The target is a DUF6894 domain-containing protein from Bradyrhizobium.

Target sequence: MRTYYFDMKDGVPARDRVGLAFASDADAIRHSELMAKQIRDRQPIGDVDRHIVIVDDLGKEIHRQAIYPGGV

Starting nanobody (VHH), numbered sequentially along the chain: QVQLVESGGGLVQSGDSLRLSCTASGRTFGLFFMGWYRQAPGKRRELVADILLPSSINYADSVKGRFTISRDNTKDTVYLQMNSLKPEDTAVYYCNAVNVLLLKEYWGKGTQVTVSS

Here is the predicted structure of the unmutated complex.
């Protein structure tokens, strides 16, 4: 189990100061996909540059999750 | 856990204004959607307004220009300023919050708004 932090970028920055524990990077990434879906479901039109950044407990950025996937 | 406490409902005349408040308490850090839904008798609960960030606000078409949502992050409080009220605005108004980090949704118990003609 490792602690991951989920920050919001390209808006009013929101930094996760608490974190969540997951068994793997893949589990943390899956969680960010659910976060993005929850935001899209409530606000279907938004800034395409807004995304969630996952940082591990060593301060390493492991993933950027787009909230609004780009068009084709 | 998060608790939502609503206030400000009541009985008013057509054309009047009301201000609803909802304060979140408990574990309120992180990214929250906060907003207002309403449900009139015999109707589905509908979104009135929500706010994720000061710049990410959404309104129902029926209230645009009349209602304003705002948020005081220092108090974990969301407000709904309701101007030019109509009898059609009569409903129970529910505070809603979603902690995006925890994927948890919370509802207040609602406050009645009644607009007489």
């Amino acid at each position: 189990m490792r602690t991951y932090y989920f920050d919001m970028k390209d808006g009013v920055p929101a930094r996760d100061r608490v974190g969540l524990a997951f068994a793997s990077d893949a589990d943390a990434i899956r969680h960010s996909e659910l976060m993005a879906k929850q935001i899209r479901d409530r606000q279907p039109i938004g800034d395409v540059d807004r995304h969630i950044v996952i940082v591990d407990d060593l301060g390493k950025e492991i993933h950027r999750q787009a909230i609004y996937p780009g068009g084709v | 856990q998060v608790q939502l406490v609503e206030s400000g409902g009541g009985l008013v005349q057509s054309g009047d204004s009301l201000r609803l408040s909802c304060t979140a308490s408990g574990r309120t850090f992180g990214l929250f959607f906060m907003g207002w839904y309403r449900q009139a008798p015999g109707k589905r609960r509908e979104l009135v307004a929500d706010i994720l960030l000061p710049s990410s606000i959404n309104y129902a078409d029926s209230v645009k220009g009349r209602f304003t949502i705002s948020r005081d992050n220092t108090k974990d409080t969301v407000y709904l300023q309701m101007n030019s009220l109509k009898p059609e605005d009569t409903a129970v108004y529910y505070c809603n919050a979603v902690n995006v980090l925890l994927l948890k949704e919370y509802w207040g118990k609602g406050t009645q708004v009644t607009v007489s003609s």

All structures and binding outcomes here were computed, and none was measured in an assay.

The first variant combined L101->G and L103->M in the binder's CDR3. L101 had rested against target F6, D16, L20 and M35, with a backbone hydrogen bond to target H31, while L103 lay on the target's helical H31, L34 and M35. The result was a predicted loss, so the starting design remained the running best. No reliable pose emerged. Glycine probably removed a hydrophobic anchor and loosened the loop, though the methionine may have contributed.

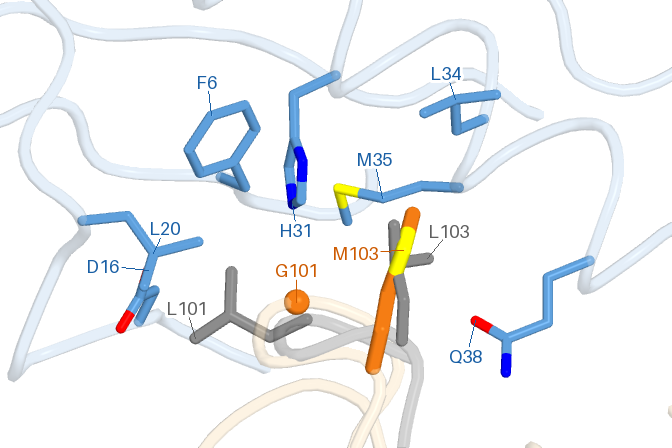
L101->G and L103->M, with old side chains in gray, new ones in orange and target residues, including F6, L20, H31 and M35, in blue. Each close-up shows one of several predicted models, with close polar atoms joined by dashes; a bond that most other predictions lack is treated as absent in the text.

Next came F29->M in CDR1 and N96->R in CDR3. F29 had touched target V18, and N96 had hydrogen-bonded to target R42. The calculation disfavored the pair. Binder M29 still reached target V18, but binder R96 placed a positive charge beside target R42. Trading a hydrogen bond for repulsion is the likelier cause.

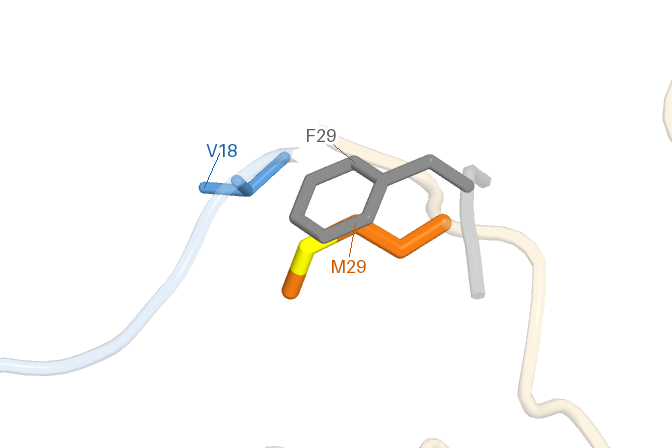
F29->M beside target V18.

R27->Y changed a CDR1 residue with no lasting target contact, while S56->N changed a CDR2 serine that hydrogen-bonded to target R50 and, through its backbone, to target Q43. Predicted binding was about the same, and neither mutation was kept. Binder Y27 found target V18, and binder N56 retained only the backbone bond. Nearby packing also shifted, so small gains and losses may have cancelled.

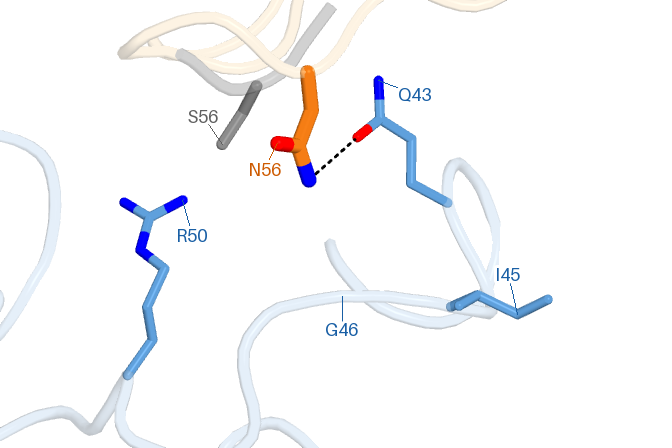
S56->N near target Q43 and R50.

L53->P in CDR2 was paired with V100->T in CDR3. L53 had only grazed target V12 and R50, whereas V100 sat against target M35 and I39. This variant was predicted to bind more weakly. Binder P53 made a backbone hydrogen bond to target R50, but binder T100 made only faint contact with the target helix. A polar hydroxyl probably suits that greasy patch less well than valine's methyl group, although the proline's effect cannot be separated out.

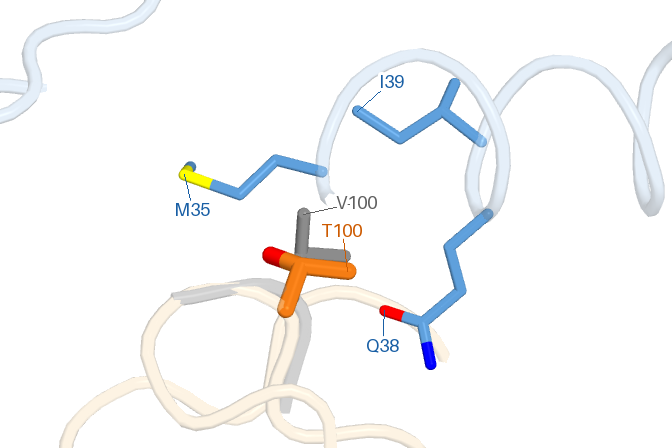
V100->T with target M35, Q38 and I39.

Another variant took F33->M in CDR1 together with L53->R. F33 had lain against target I39, R42 and Q43, and L53 had its glancing contacts with target V12 and R50. The calculation favored the pair, which became the running best. Binder M33 kept the contacts with target I39 and R42. Binder R53 formed a salt bridge with target D10 and a hydrogen bond to the backbone of target V12. These links to the target loop plausibly outweighed the nearby positive charge of target R50, but neither mutation was tested alone.

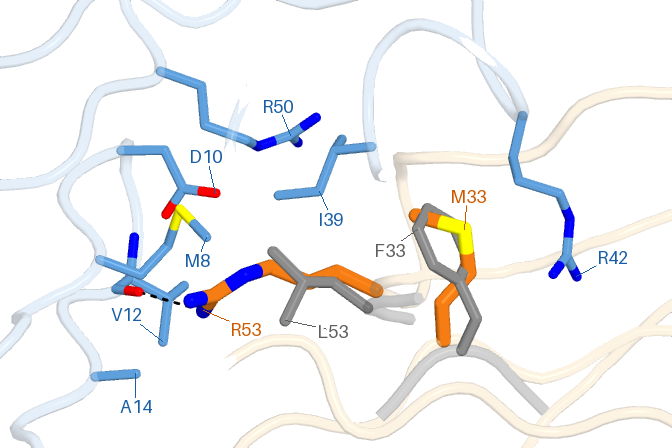
L53->R and F33->M among target D10, V12, I39, R42 and R50.

On that background, R53->K was combined with L101->G. The arginine had held target D10 and V12, and the leucine had contacted target F6, D16, L20 and H31. A large predicted loss followed, and the binder could not be placed with confidence. Both variants carrying L101->G lacked a reliable pose, which casts suspicion on the glycine. Lysine may have added to the damage, since it keeps arginine's charge without its spread of hydrogen-bond donors.

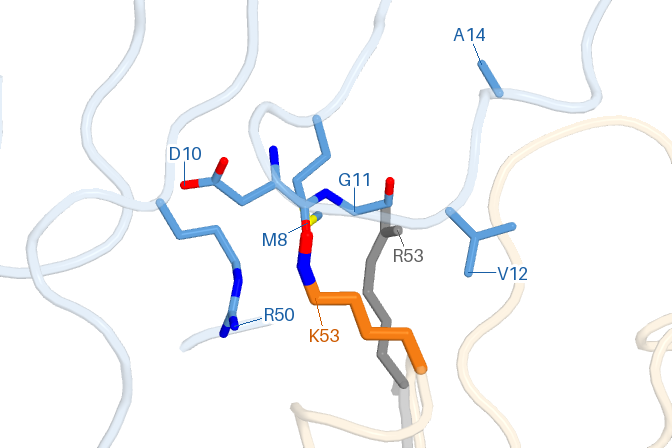
R53->K near target D10, V12 and R50.

V98->L was a single mutation in CDR3, where the valine had leaned on target Q38. The prediction was essentially unchanged, and the valine stayed. The leucine touched target R42 instead, while binder M33 picked up target Q43. Exchanging one neighbor on the helix for another apparently offered little.

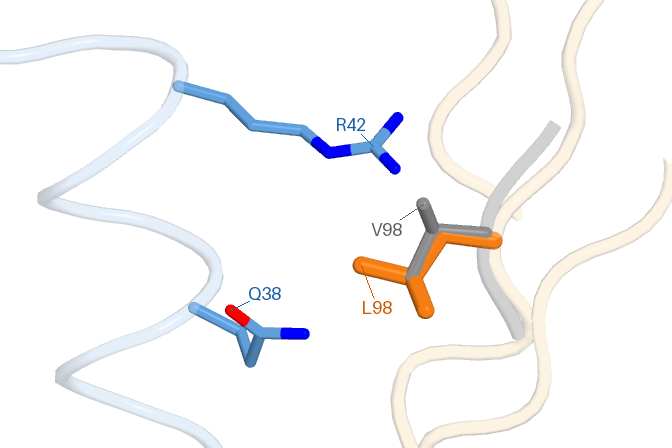
V98->L beside target Q38 and R42.

M33->V and R53->G shortened two side chains. M33 had covered target I39 and R42, and R53 had bonded to target D10 and V12. Weaker binding was predicted. Binder V33 reached only target R42, binder G53 scarcely met target D10, and binder L101 lost touch with target D16. Reach seems to matter at one or both mutated positions.

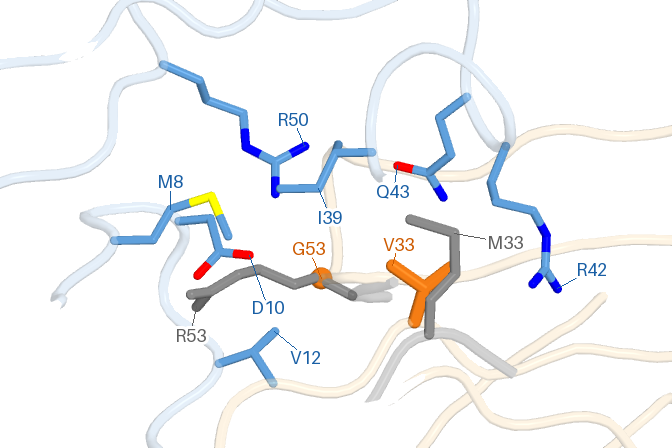
R53->G and M33->V with target D10, V12, I39 and R42.

S56->A was then tried with V98->I. S56 had hydrogen-bonded to target Q43 and R50, and V98 had touched target Q38. The calculation saw little difference, so the running best stood. Binder A56 kept the backbone bond to target Q43, and binder I98 spanned target Q38 and R42. Either the serine hydroxyl mattered little here or the extra packing made up for it.

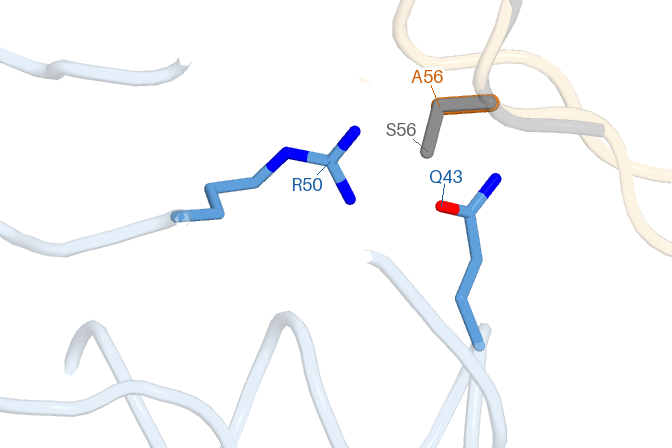
S56->A next to target Q43 and R50.

D50->N removed the charge from a CDR2 residue that had lain against target R42 and formed a salt bridge with it. This lone mutation gave a predicted gain and was carried forward. Binder N50 hydrogen-bonded to the backbone of target R42 and to target Q43, against which it also nestled. Elsewhere, binder M33, L52 and S55 gained contacts with target Q43, I39 and R50 respectively, while some CDR3 contacts lapsed. An amide can donate hydrogen bonds as well as accept them, which probably suited this spot better than a carboxylate that is costly to strip of water.

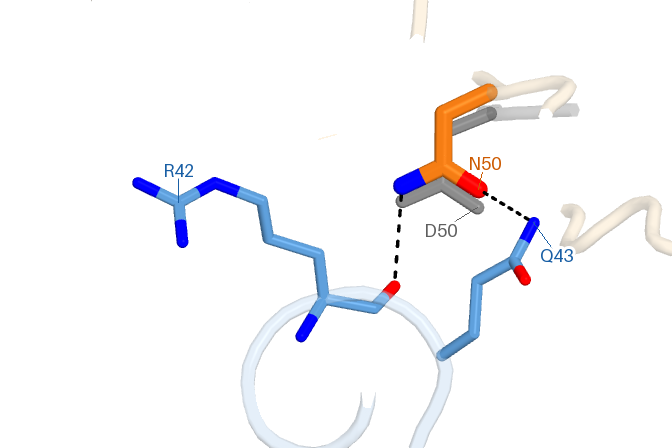
D50->N with target R42 and Q43.

In CDR3, L103->E was paired with E105->D. In the running best, L103 lay along target H31, L34, M35 and Q38, and E105 formed a salt bridge with target R42. The variant was strongly disfavored by the calculation. With no dependable pose, the reason can only be inferred: glutamate would put a charge on a largely hydrophobic helix face, and the shorter aspartate might fall short of target R42.

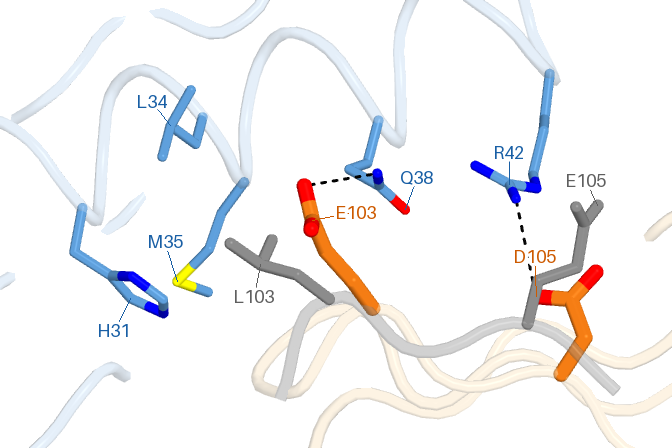
L103->E and E105->D along target H31, L34, M35, Q38 and R42.

N58->D in CDR2 came with L103->I. N58 had hydrogen-bonded to the backbone of target R42 and touched target Q43, while L103 covered the helix face from target H31 to Q38. The outcome was a predicted loss. Isoleucine kept the leucine's partners, but binder D58 only brushed target R42, Q43 and P44. That points toward the aspartate, which cannot donate a hydrogen bond to a backbone carbonyl, although a poorer fit of isoleucine remains possible.

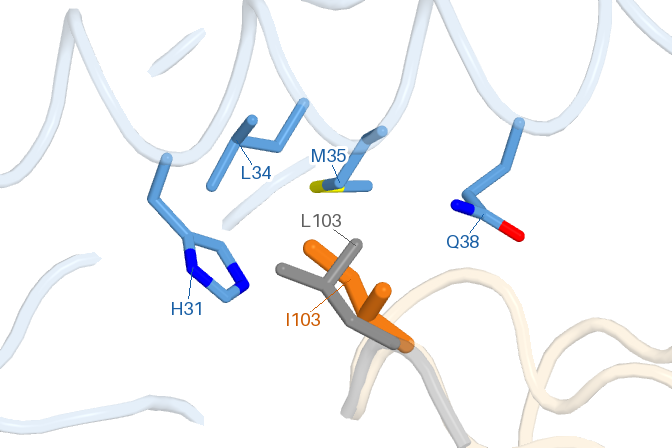
L103->I against target H31, L34, M35 and Q38.

N50->Q and L101->F enlarged two side chains. N50 had bonded to target R42 and Q43, and L101 now sat among target F6, V18, L20 and M35. Binding was predicted to be much weaker. Binder Q50 touched target R42 without either hydrogen bond. Binder F101 kept the backbone bond to target H31 and met target D16 and M35, but no longer contacted target F6, V18 or L20. One or both sites appear sensitive to size and shape even when the chemistry is similar.

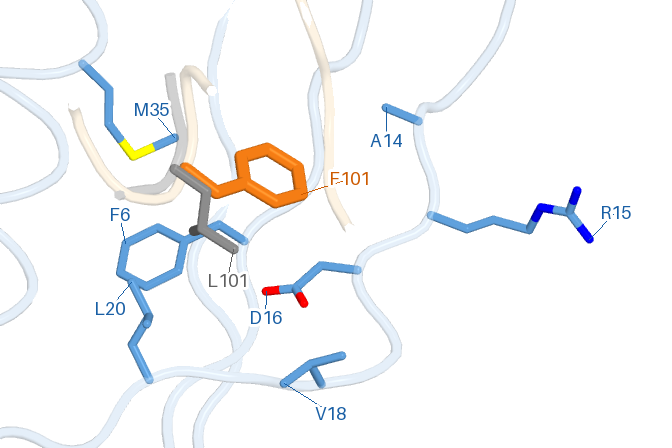
L101->F among target F6, D16, V18, L20 and M35.

In CDR1, F29->S was combined with L31->P. F29 had rested on target V18, and L31 on target M8. The variant was predicted to bind more tightly and became the running best. Neither new residue held a lasting target contact. Binder S56 gained a hydrogen bond to target D10, while a few other contacts disappeared, including that of binder V100 with target M35. The contacts do not explain the gain, though proline might have steadied a useful loop shape.

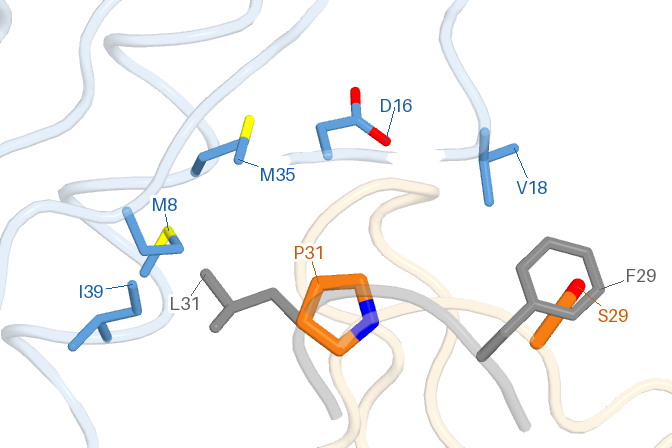
L31->P and F29->S with target residues including M8, D16 and V18.

I51->H and R53->M both fell in CDR2. I51 had been at the fringe of target Q43, while R53 now lay against target D10 and still bonded to the backbone of target V12. The pair was disfavored by the calculation. Binder H51 remained marginal, and binder M53 exchanged the arginine's contacts for a backbone hydrogen bond to target R50. Binder S56 also lost its bond to target D10, so a looser hold on that loop is a plausible cause.

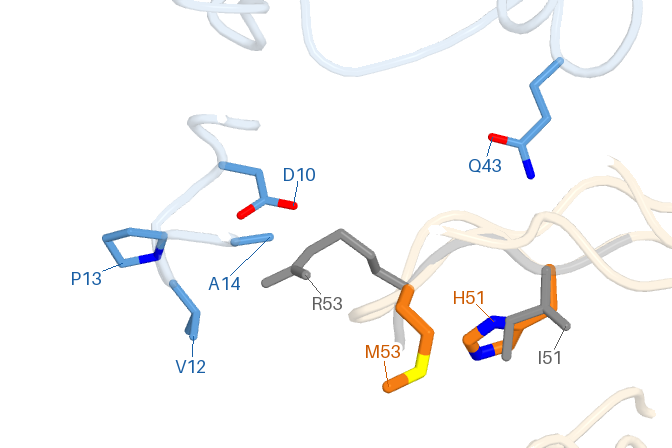
R53->M and I51->H near target D10, V12 and Q43.

N50->K, on its own, replaced the amide that bonded to target Q43 and the backbone of target R42. The predicted loss was large, and no trustworthy pose was found. Lysine is probably too long for this site, and it would bring a positive charge close to target R42.

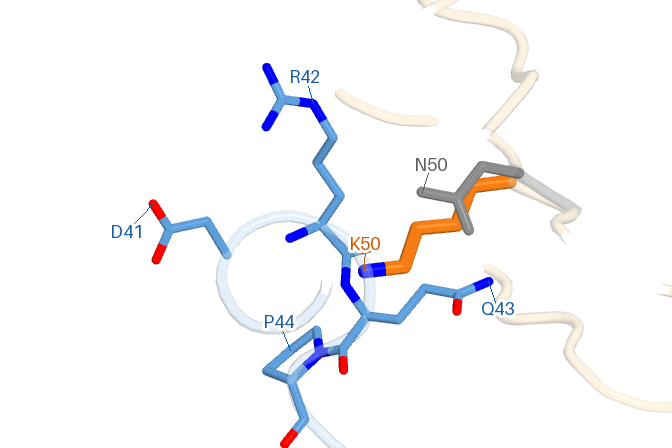
N50->K laid onto the earlier design's pose, with target D41, R42, Q43 and P44.

L103->N put a polar side chain of similar size where leucine had covered target H31, L34, M35 and Q38. The calculation predicted weaker binding, and the leucine stayed. Binder N103 hydrogen-bonded to target Q38 but let go of the rest of that face, and binder R53 and S56 lost their bonds to target V12 and D10 respectively. New contacts elsewhere, including a salt bridge from binder R27 to target D16, apparently could not replace the hydrophobic cover.

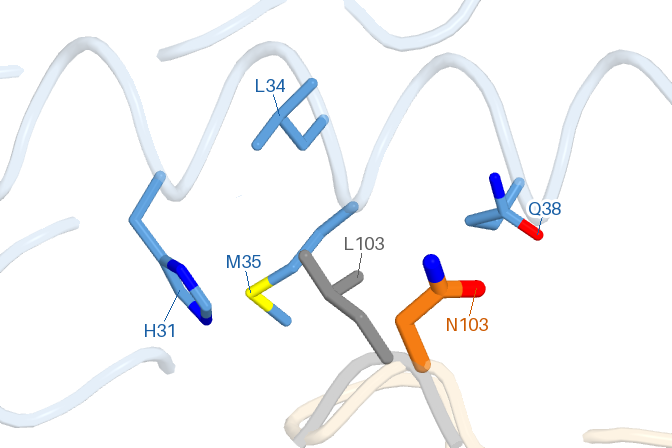
L103->N beside target H31, L34, M35 and Q38.

The best design overall carried F29->S, L31->P, F33->M, D50->N and L53->R. It was predicted to bind much more tightly than the start, with a confidently modelled interface.

Final sequence: QVQLVESGGGLVQSGDSLRLSCTASGRTSGPFMMGWYRQAPGKRRELVANILRPSSINYADSVKGRFTISRDNTKDTVYLQMNSLKPEDTAVYYCNAVNVLLLKEYWGKGTQVTVSS

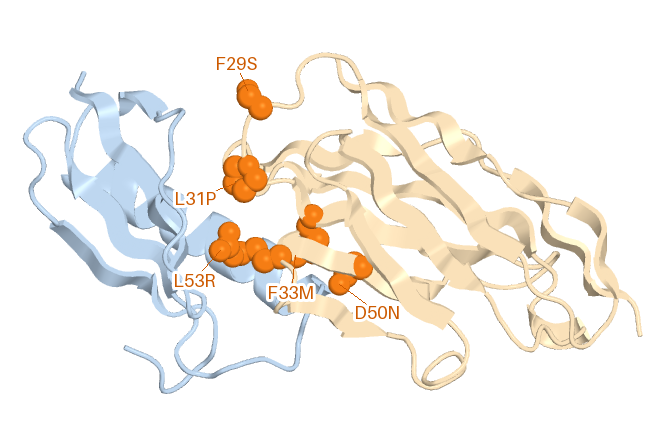
The whole final complex, with the target in pale blue, the binder in pale orange and side chains that differ from the start as orange spheres.

Against this target, the predictions favor aliphatic CDR3 side chains on the helix and adjoining strands. Binder L101 contacted target F6, L20 and M35, binder L103 covered target H31, L34, M35 and Q38, and binder V100 met target I39. Binder position 98 was more forgiving, accepting valine, leucine or isoleucine.

Around target R42 and Q43, the predictions favor short, neutral hydrogen-bond donors. Asparagine at binder position 50 has the clearest support, and binder N58 appeared to play a similar role. Binder M33 packed alongside them, and binder E105 supplied a salt bridge to target R42. At the target loop holding D10 and V12, a long donor, arginine, was preferred at binder position 53, although it was only tested in paired mutations. Large hydrophobic side chains at binder positions 29 and 31 were dispensable.

The clearest things to avoid in the binder are lysine at 50 and asparagine at 103, each disfavored on its own. Paired mutations also argue, less directly, against glycine or phenylalanine at 101, threonine at 100, glutamine at 50, an acid at 58 or 103, and arginine at 96, where it faces target R42.